Design review of a minibinder against a DnaB-like domain

The target is the DNA helicase DnaB-like N-terminal domain-containing protein from an Acidobacteriota bacterium.

Target sequence: MDEAERHLSTAEMERSLLAALCASALDPQTHAEILERLAVHTYANPDHKVIFGALLKMPRASAQHIRETLSARLTLLGFPDIDVEPIFELAPPSPERIRTLLHQLSR

Starting binder sequence: SEEELEEYLREVRRVFEEELREFLEENGVDVDVDEAWEEFEEPIRDAIEYLRNDKGFSDESAFSKIRRHLKAIILVFAEELEERARQ

Predicted complex (target, then binder):
Amino acid sequence: MDEAERHLSTAEMERSLLAALCASALDPQTHAEILERLAVHTYANPDHKVIFGALLKMPRASAQHIRETLSARLTLLGFPDIDVEPIFELAPPSPERIRTLLHQLSR
Amino acid sequence: SEEELEEYLREVRRVFEEELREFLEENGVDVDVDEAWEEFEEPIRDAIEYLRNDKGFSDESAFSKIRRHLKAIILVFAEELEERARQ
């Protein structure tokens, strides 16, 4: 099998990093690097930008609390139609994968 | 219809007042529930109208979307009120 990397769209990379933030299992430095990159990123999927903004209001929430309240917070922000299931159904990326994604988005 | 929206918002208000009073009592927060409702109603009305007018939802579909998460929405709002009151 070819080791060529599967090419992810920008929106898919965004989704994977958001899934990492929702898992709340990251070391503090990796968490901060994701926040810094996503804060300056030009989003391909505008829903992802709004989800990121909602997550910034929940910096220490557990994964369970995020699952229970993210849609509610998005509704109060004026986005009742954003579907968060694509974020939660995605397995959070490994630390090595996160490093790769952060590098790819920085280009 | 506007009549269905106002009827739904009355249902929402009943749930809101019950949940918020319980939260405020449990957490020792002194907030005027009527003033809190006015603050809460606006984004809920806006969300329903957005779903109906901009996203093509029927009344029932828009109400159902909000109803499914209503208690969580109230909880998030109540936590924000608590945070403000403690400053």
């Amino acid at each position: 099998m070819d080791e060529a990397e599967r090419h992810l769209s920008t929106a898919e990379m965004e989704r994977s990093l958001l899934a990492a933030l929702c898992a709340s299992a990251l070391d503090p430095q990796t968490h901060a690097e994701i926040l810094e990159r996503l804060a300056v990123h030009t989003y391909a999927n505008p829903d992802h930008k709004v989800i990121f903004g909602a997550l910034l209001k929940m910096p220490r929430a557990s994964a369970q609390h995020i699952r229970e309240t993210l849609s509610a917070r998005l509704t109060l922000l004026g986005f009742p139609d954003i579907d968060v299931e694509p974020i939660f159904e995605l397995a959070p990326p490994s630390p090595e994968r996160i490093r790769t994604l952060l590098h790819q988005l920085s280009r | 219809s506007e009549e269905e929206l106002e009827e739904y918002l009355r249902e929402v208000r009943r749930v809101f007042e019950e949940e918020l009073r319980e939260f405020l009592e449990e957490n020792g927060v002194d907030v005027d529930v009527d003033e809190a409702w006015e603050e809460f109603e606006e984004p809920i009305r806006d969300a329903i109208e957005y779903l109906r007018n901009d996203k093509g939802f029927s009344d029932e579909s828009a109400f159902s979307k909000i109803r499914r998460h209503l208690k969580a929405i109230i909880l998030v709002f109540a936590e924000e009120l608590e945070e403000r009151a403690r400053q």

Every structure here, and every gain, loss or neutral effect, is computed rather than measured.

The first variant is A47D/V76K. Binder Ala47, on helix 2, rests against target Pro80, and Val76, on helix 3, against target Thr69, Arg73 and Leu76. Here the pair sharply lowers predicted binding, and no reliable complex emerges. Both changes put charge into largely nonpolar contacts, probably a costly exchange. The starting sequence remains the working design.

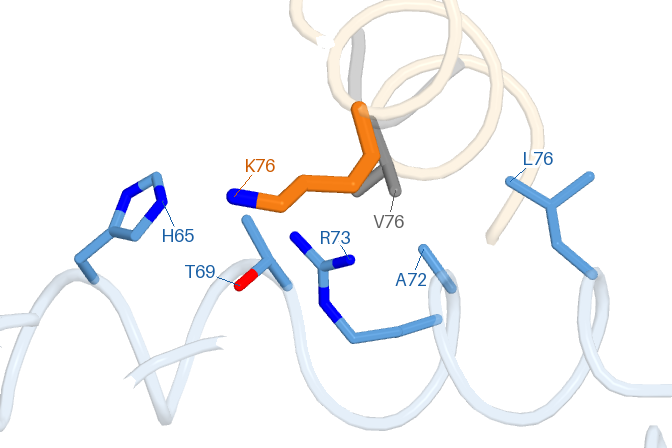
V76K overlaid on the earlier pose near target Thr69, Arg73 and Leu76, with the old side chain gray, the new one orange and target residues blue. Each close-up shows one of several predicted models, with close polar atoms joined by dashes; the text goes by what most predictions agree on, which may be fewer bonds.

F77Y/E79I changes two helix 3 residues that graze target Leu76 and His65, respectively. The variant is predicted to be strongly affinity-lowering. Tyr77 finds no stable contact, Ile79 still only grazes His65, and binder Ile73 loses target Ala72 and Thr75. With binder Leu75 now meeting target Thr69, the helix seems to have shifted.

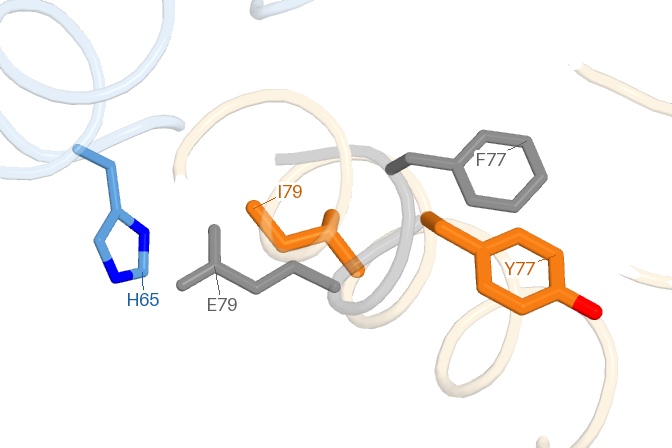
F77Y/E79I near target His65, with the old binder overlaid on the new pose.

L51G/I66F/A72E/E80W spans helices 2 and 3. Leu51 lies against target Pro80 and Asp81, Ile66 brushes target Thr75 and Pro80, binder Ala72 brushes target Glu68 and Ala72, and Glu80 forms a salt bridge with target Arg73. The changes leave the modelled hold far looser, with no dependable pose. Lost leucine packing and added bulk are both plausible causes.

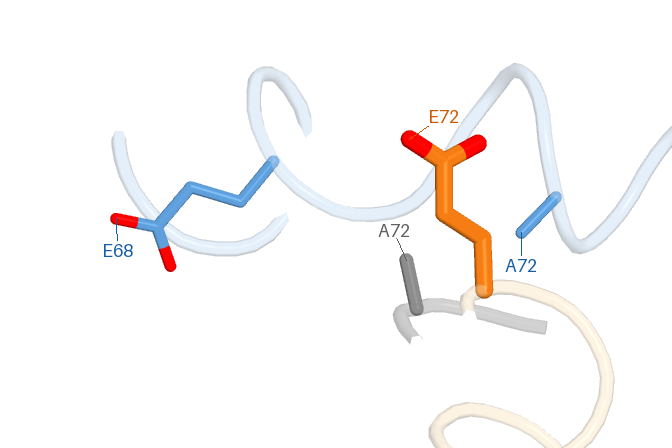
Binder A72E beside target Glu68 and Ala72.

A72Y/E80F places aromatic rings at the light contact with target Glu68 and Ala72 and at the bridge to target Arg73. The computed effect is strongly unfavorable. The binder has no convincing placement, perhaps because this face of helix 3 lies too close to the target for one or both rings.

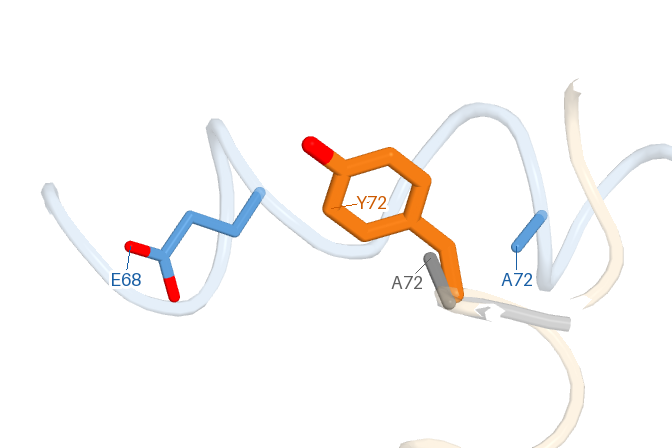
Binder A72Y beside target Glu68 and Ala72.

D46N/F57W/V76A/E80I alters two residues without stable target contacts, trims the valine facing target Thr69, Arg73 and Leu76, and removes the Glu80 salt bridge. Here predicted binding stays about steady, and the changes are not kept. Ala76 makes only light contacts, Ile80 lies against Arg73, and binder Glu79 gains a hydrogen bond to target His65. These new contacts may offset the losses.

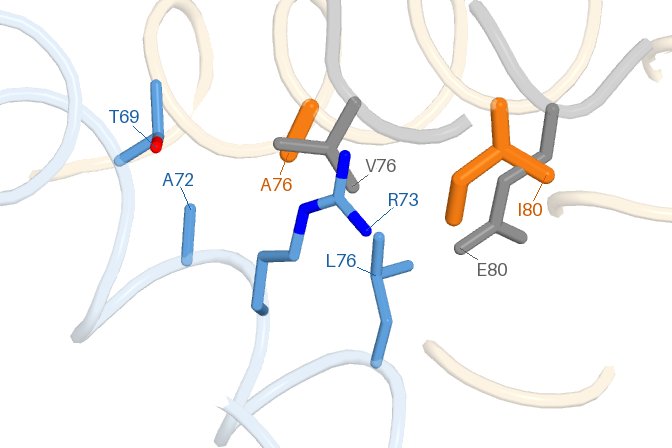
V76A/E80I with target Thr69, Ala72, Arg73 and Leu76.

R14P/E18R/V76A/E80I replaces the same two partners of target Arg73, along with two helix 1 residues off the interface. The variant is computed to be affinity-preserving, and the working design stands. Ala76 meets target Ala72 and Arg73, and the Glu79 bond to target His65 reappears. Neither Val76 nor the Glu80 bridge looks essential.

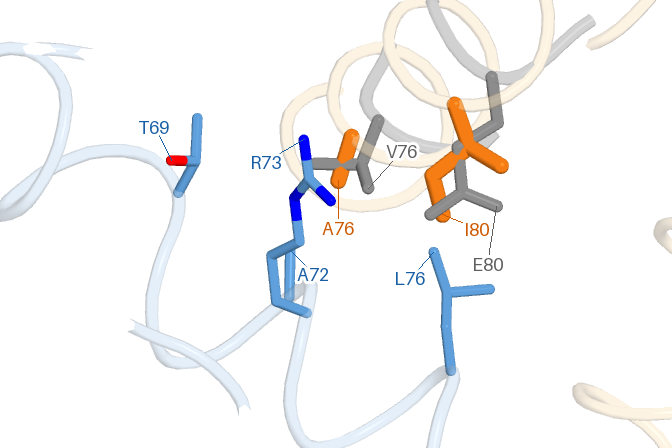
V76A/E80I facing target Thr69, Ala72, Arg73 and Leu76.

P43I/S58T replaces a helix 2 proline that skims target Leu76 and a loop serine with no lasting target contact. It leaves the predicted hold tighter and becomes the working design. Ile43 now packs against Leu76, as does binder Phe77, while Thr58 stays off the interface. Isoleucine is the likelier contributor, since it offers more nonpolar surface and suits a helix better than proline.

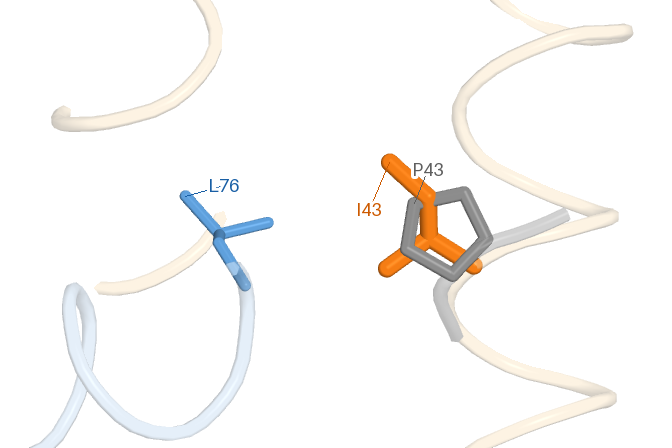
P43I beside target Leu76.

A72T/V76A enlarges the binder alanine near target Glu68 and Ala72 and shrinks the valine on target Thr69, Arg73 and Leu76. The predicted effect is essentially null, and the pair is not kept. Thr72 meets target Thr69 and Ala72, while Ala76 retains only Arg73. Binder Lys65 replaces Leu51 against target Asp81, and Glu79 bonds to target His65, so contacts seem mostly redistributed.

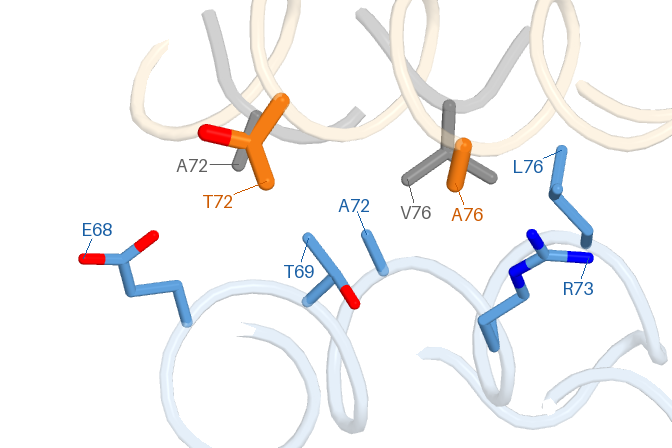
A72T/V76A with target Glu68, Thr69, Ala72, Arg73 and Leu76.

F40I/V76W changes a helix 2 phenylalanine at the edge of target Leu76, together with the valine on target Thr69, Arg73 and Leu76. Here expected binding falls steeply. No reliable pose is found, and a likely explanation is that tryptophan cannot fit the valine's space.

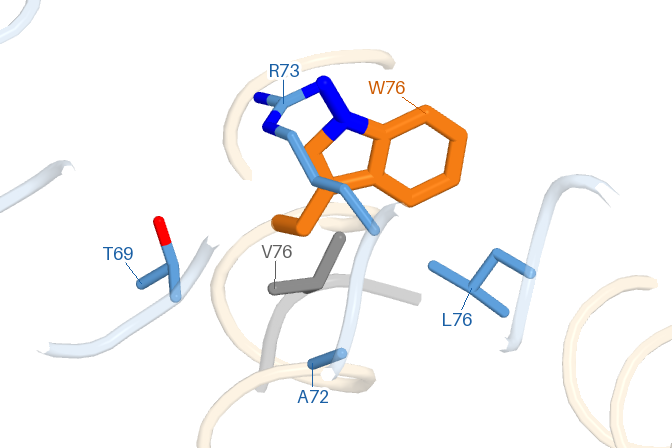
V76W with target Thr69, Ala72, Arg73 and Leu76.

Y50L/I66A alters helix 2 Tyr50, which covers target Pro80 and Asp81, and Ile66, which just reaches target Thr75 and Pro80. The variant is modelled as strongly affinity-lowering. Leu50 keeps both partners and Ala66 loses only faint contacts, so the contacts do not explain a drop this large.

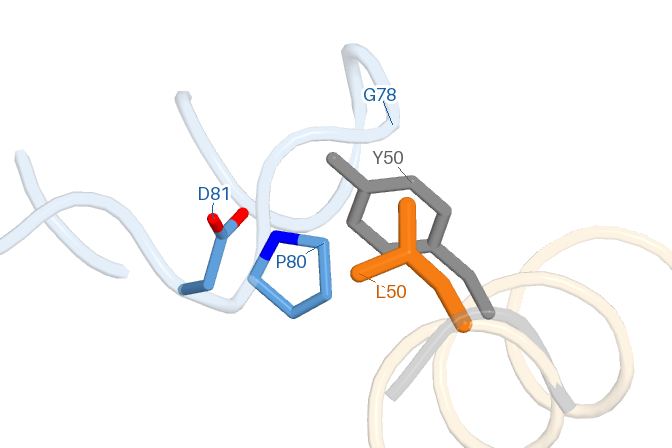
Y50L with target Gly78, Pro80 and Asp81.

A72T/E80I changes the alanine skimming target Glu68 and Ala72 and the glutamate paired with target Arg73. The computed hold is tighter, and both changes join the working design. Thr72 settles against target Ala72, while Ile80 lightly meets target Arg73 and Leu76. Binder Phe40 gains packing on Leu76, and Val76 on target Ala72. Each change appeared earlier in neutral variants containing V76A, so the benefit seems to depend on context.

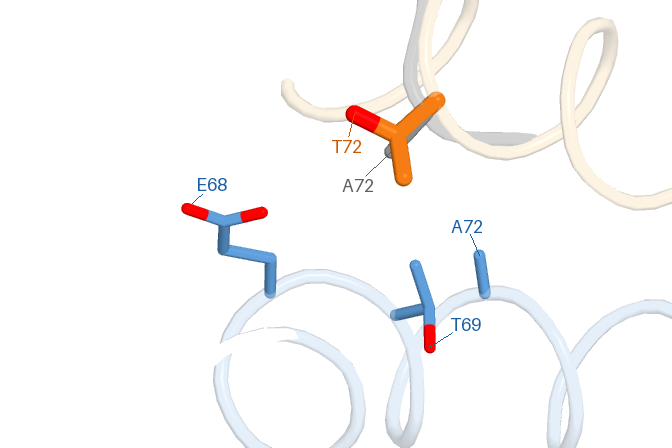
Binder A72T with target Glu68, Thr69 and Ala72.

H69P/L75F/V76A/A85V lies wholly in helix 3. Of the old residues only Val76 has stable contacts, with target Thr69, Ala72, Arg73 and Leu76. The predicted effect is favorable, and all four changes carry forward. Phe75 lies across target His65 and Thr69, Glu79 bonds to His65 and bridges to Arg73, and Ile80 packs against Arg73. Ala76 touches lightly, and Pro69 and Val85 have no steady partners. V76A has so far appeared only in neutral variants, which suggests, without proving, that the new ring supplies the gain.

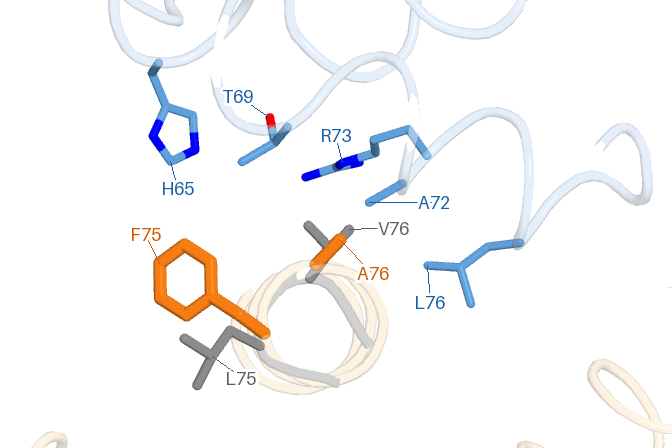
L75F/V76A with target His65, Thr69, Ala72, Arg73 and Leu76.

E79R/E83M replaces two helix 3 glutamates that bridge to target Arg73, with Glu79 also bonding to target His65. Here the changes greatly lower predicted binding and leave no trustworthy pose. Removing both acids and setting a positive charge near Arg73 probably turns attraction into repulsion.

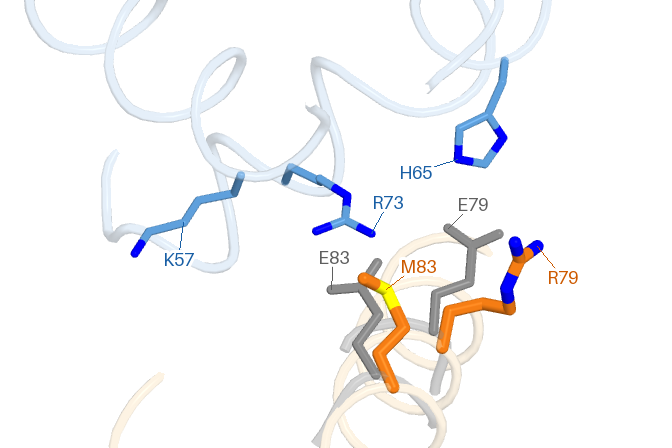
E79R/E83M with target Lys57, His65 and Arg73.

A76Y/F77L changes the alanine that grazes target Ala72, Arg73 and Leu76 and the phenylalanine resting on Leu76. The variant is predicted to be severely affinity-lowering, with no settled complex. Tyrosine may crowd binder position 76, although losing the Phe77 ring could also matter.

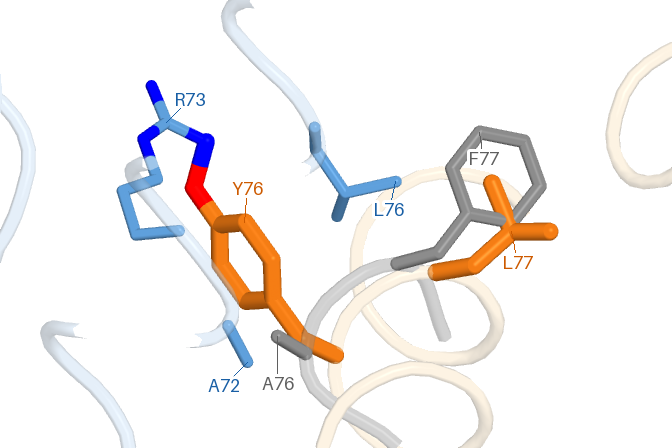
A76Y/F77L with target Ala72, Arg73 and Leu76.

I43L/F75R/A76R/V85E alters Ile43 on target Leu76, Phe75 on target His65 and Thr69, Ala76 near target Arg73, and the noncontacting Val85. It leaves the modelled hold much looser, and the pose is uncertain. The two arginines are the likeliest cause, bringing long, positive side chains close to the target's own Arg73.

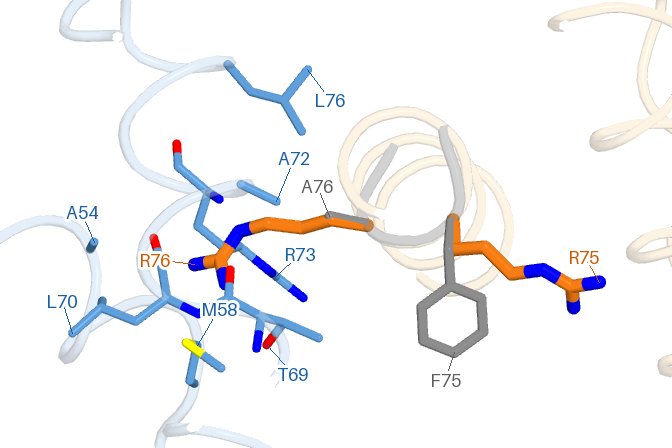
F75R/A76R overlaid on the earlier pose, with target residues including Thr69, Ala72, Arg73 and Leu76.

T72V/I80M swaps the residues lying against target Ala72 and Arg73, respectively. The computed effect is about null, and the working design is unchanged. Val72 skims target Glu68, Thr69 and Ala72, and Met80 reaches target Leu76. The threonine hydroxyl appears dispensable, and both sites seem to accept side chains of similar size.

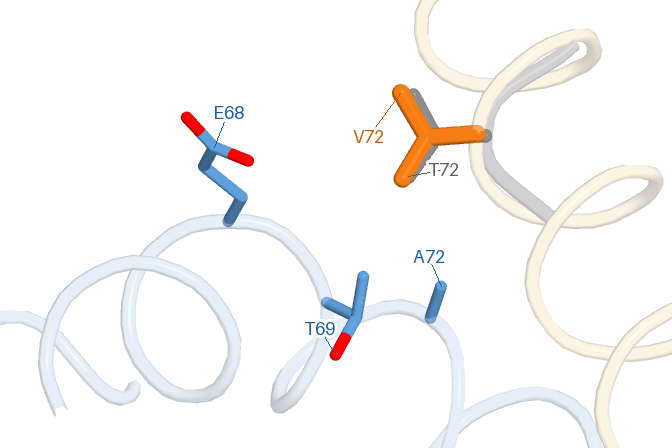
T72V with target Glu68, Thr69 and Ala72.

K65M/A76M changes two lightly engaged helix 3 residues, Lys65 near target Pro80 and Asp81 and Ala76 near target Ala72, Arg73 and Leu76. Here predicted binding drops sharply. Met65 meets Asp81 and Met76 meets target Thr69, but binder Phe75 loses target His65 and Thr69, and Glu79 loses its hydrogen bond. Met76 may win its contact by displacing its neighbors.

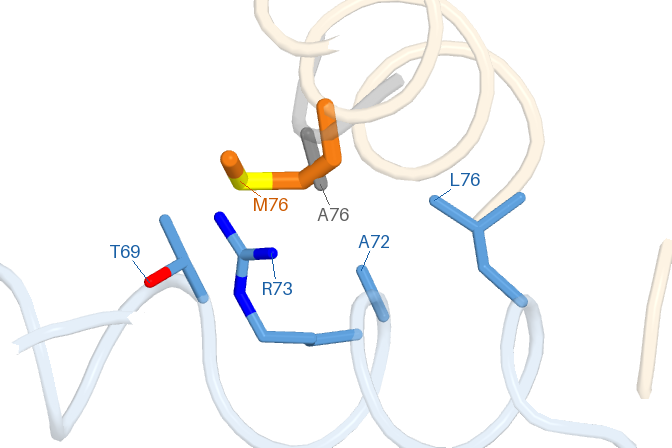
A76M with target Thr69, Ala72, Arg73 and Leu76.

Y50A/E79L removes the ring over target Pro80 and Asp81 and the acid linking target His65 and Arg73. The variant is computed to be strongly affinity-lowering. Ala50 scarcely reaches target Gly78, and Leu79 only brushes target His65 and Thr69. Binder Phe40 also loses target Leu76, and Phe75 loses His65, suggesting that both ends of the interface weaken.

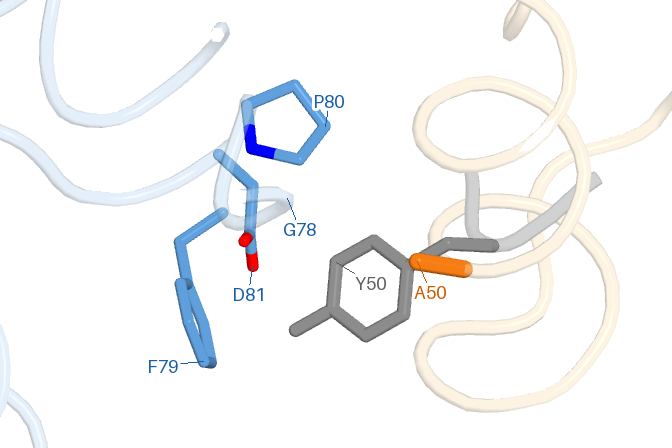
Y50A with target Gly78, Phe79, Pro80 and Asp81.

K55W/F75N replaces the helix 2 lysine that bridges to target Asp81 and the ring on target His65 and Thr69. It leaves the expected hold far looser. Trp55 packs against Asp81 and hydrogen bonds to it, but offers no charge. Asn75 has no stable partner, and binder Thr72 loses target Ala72. Either the missing salt bridge or the missing ring could be responsible.

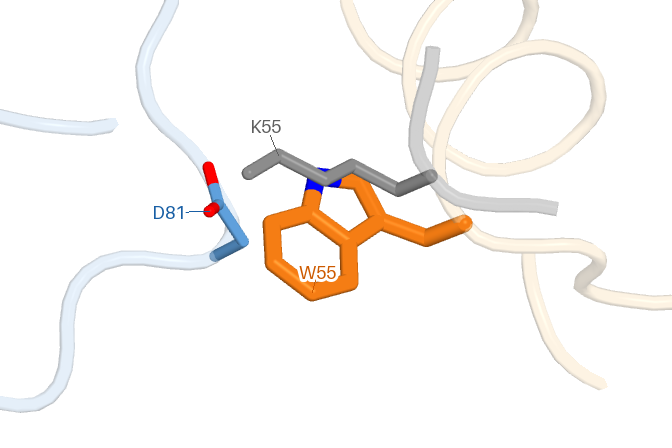
K55W beside target Asp81.

The best design overall carries P43I/S58T/H69P/A72T/L75F/V76A/E80I/A85V. It is predicted to bind far better than the start, and its interface is modelled with confidence.

Final binder sequence: SEEELEEYLREVRRVFEEELREFLEENGVDVDVDEAWEEFEEIIRDAIEYLRNDKGFTDESAFSKIRRPLKTIIFAFAEILEERVRQ

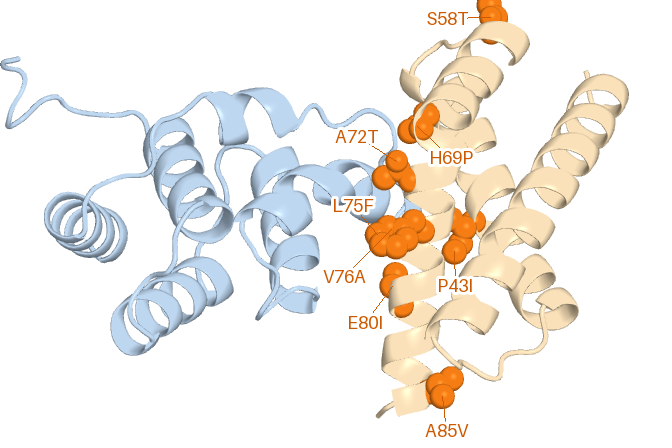
The whole final complex, with the target pale blue, the binder pale orange and side chains that differ from the start as orange spheres.

The predictions favor a binder that surrounds target Leu76 with hydrophobic side chains, here Phe40, Ile43, Ile73 and Phe77. At the target's loop they favor Ala47, an aromatic Tyr50 and Leu51 against target Pro80, with a positive Lys55 opposite target Asp81. Along helix 3 they favor a ring at position 75 over target His65 and Thr69, and acids at 79 and 83 for target Arg73, with Glu79 also bonding to His65. Binder position 72 suits a compact threonine or valine, and position 80 an isoleucine or methionine.

The predictions also favor keeping binder position 76 as small as alanine or valine, since every variant with something larger there fares much worse. They argue against charge at 47, glutamate or tyrosine at 72, aromatic rings at 80, positive residues near target Arg73, and giving up Tyr50 or Glu79. Because every variant combines changes, each of these preferences is an inference.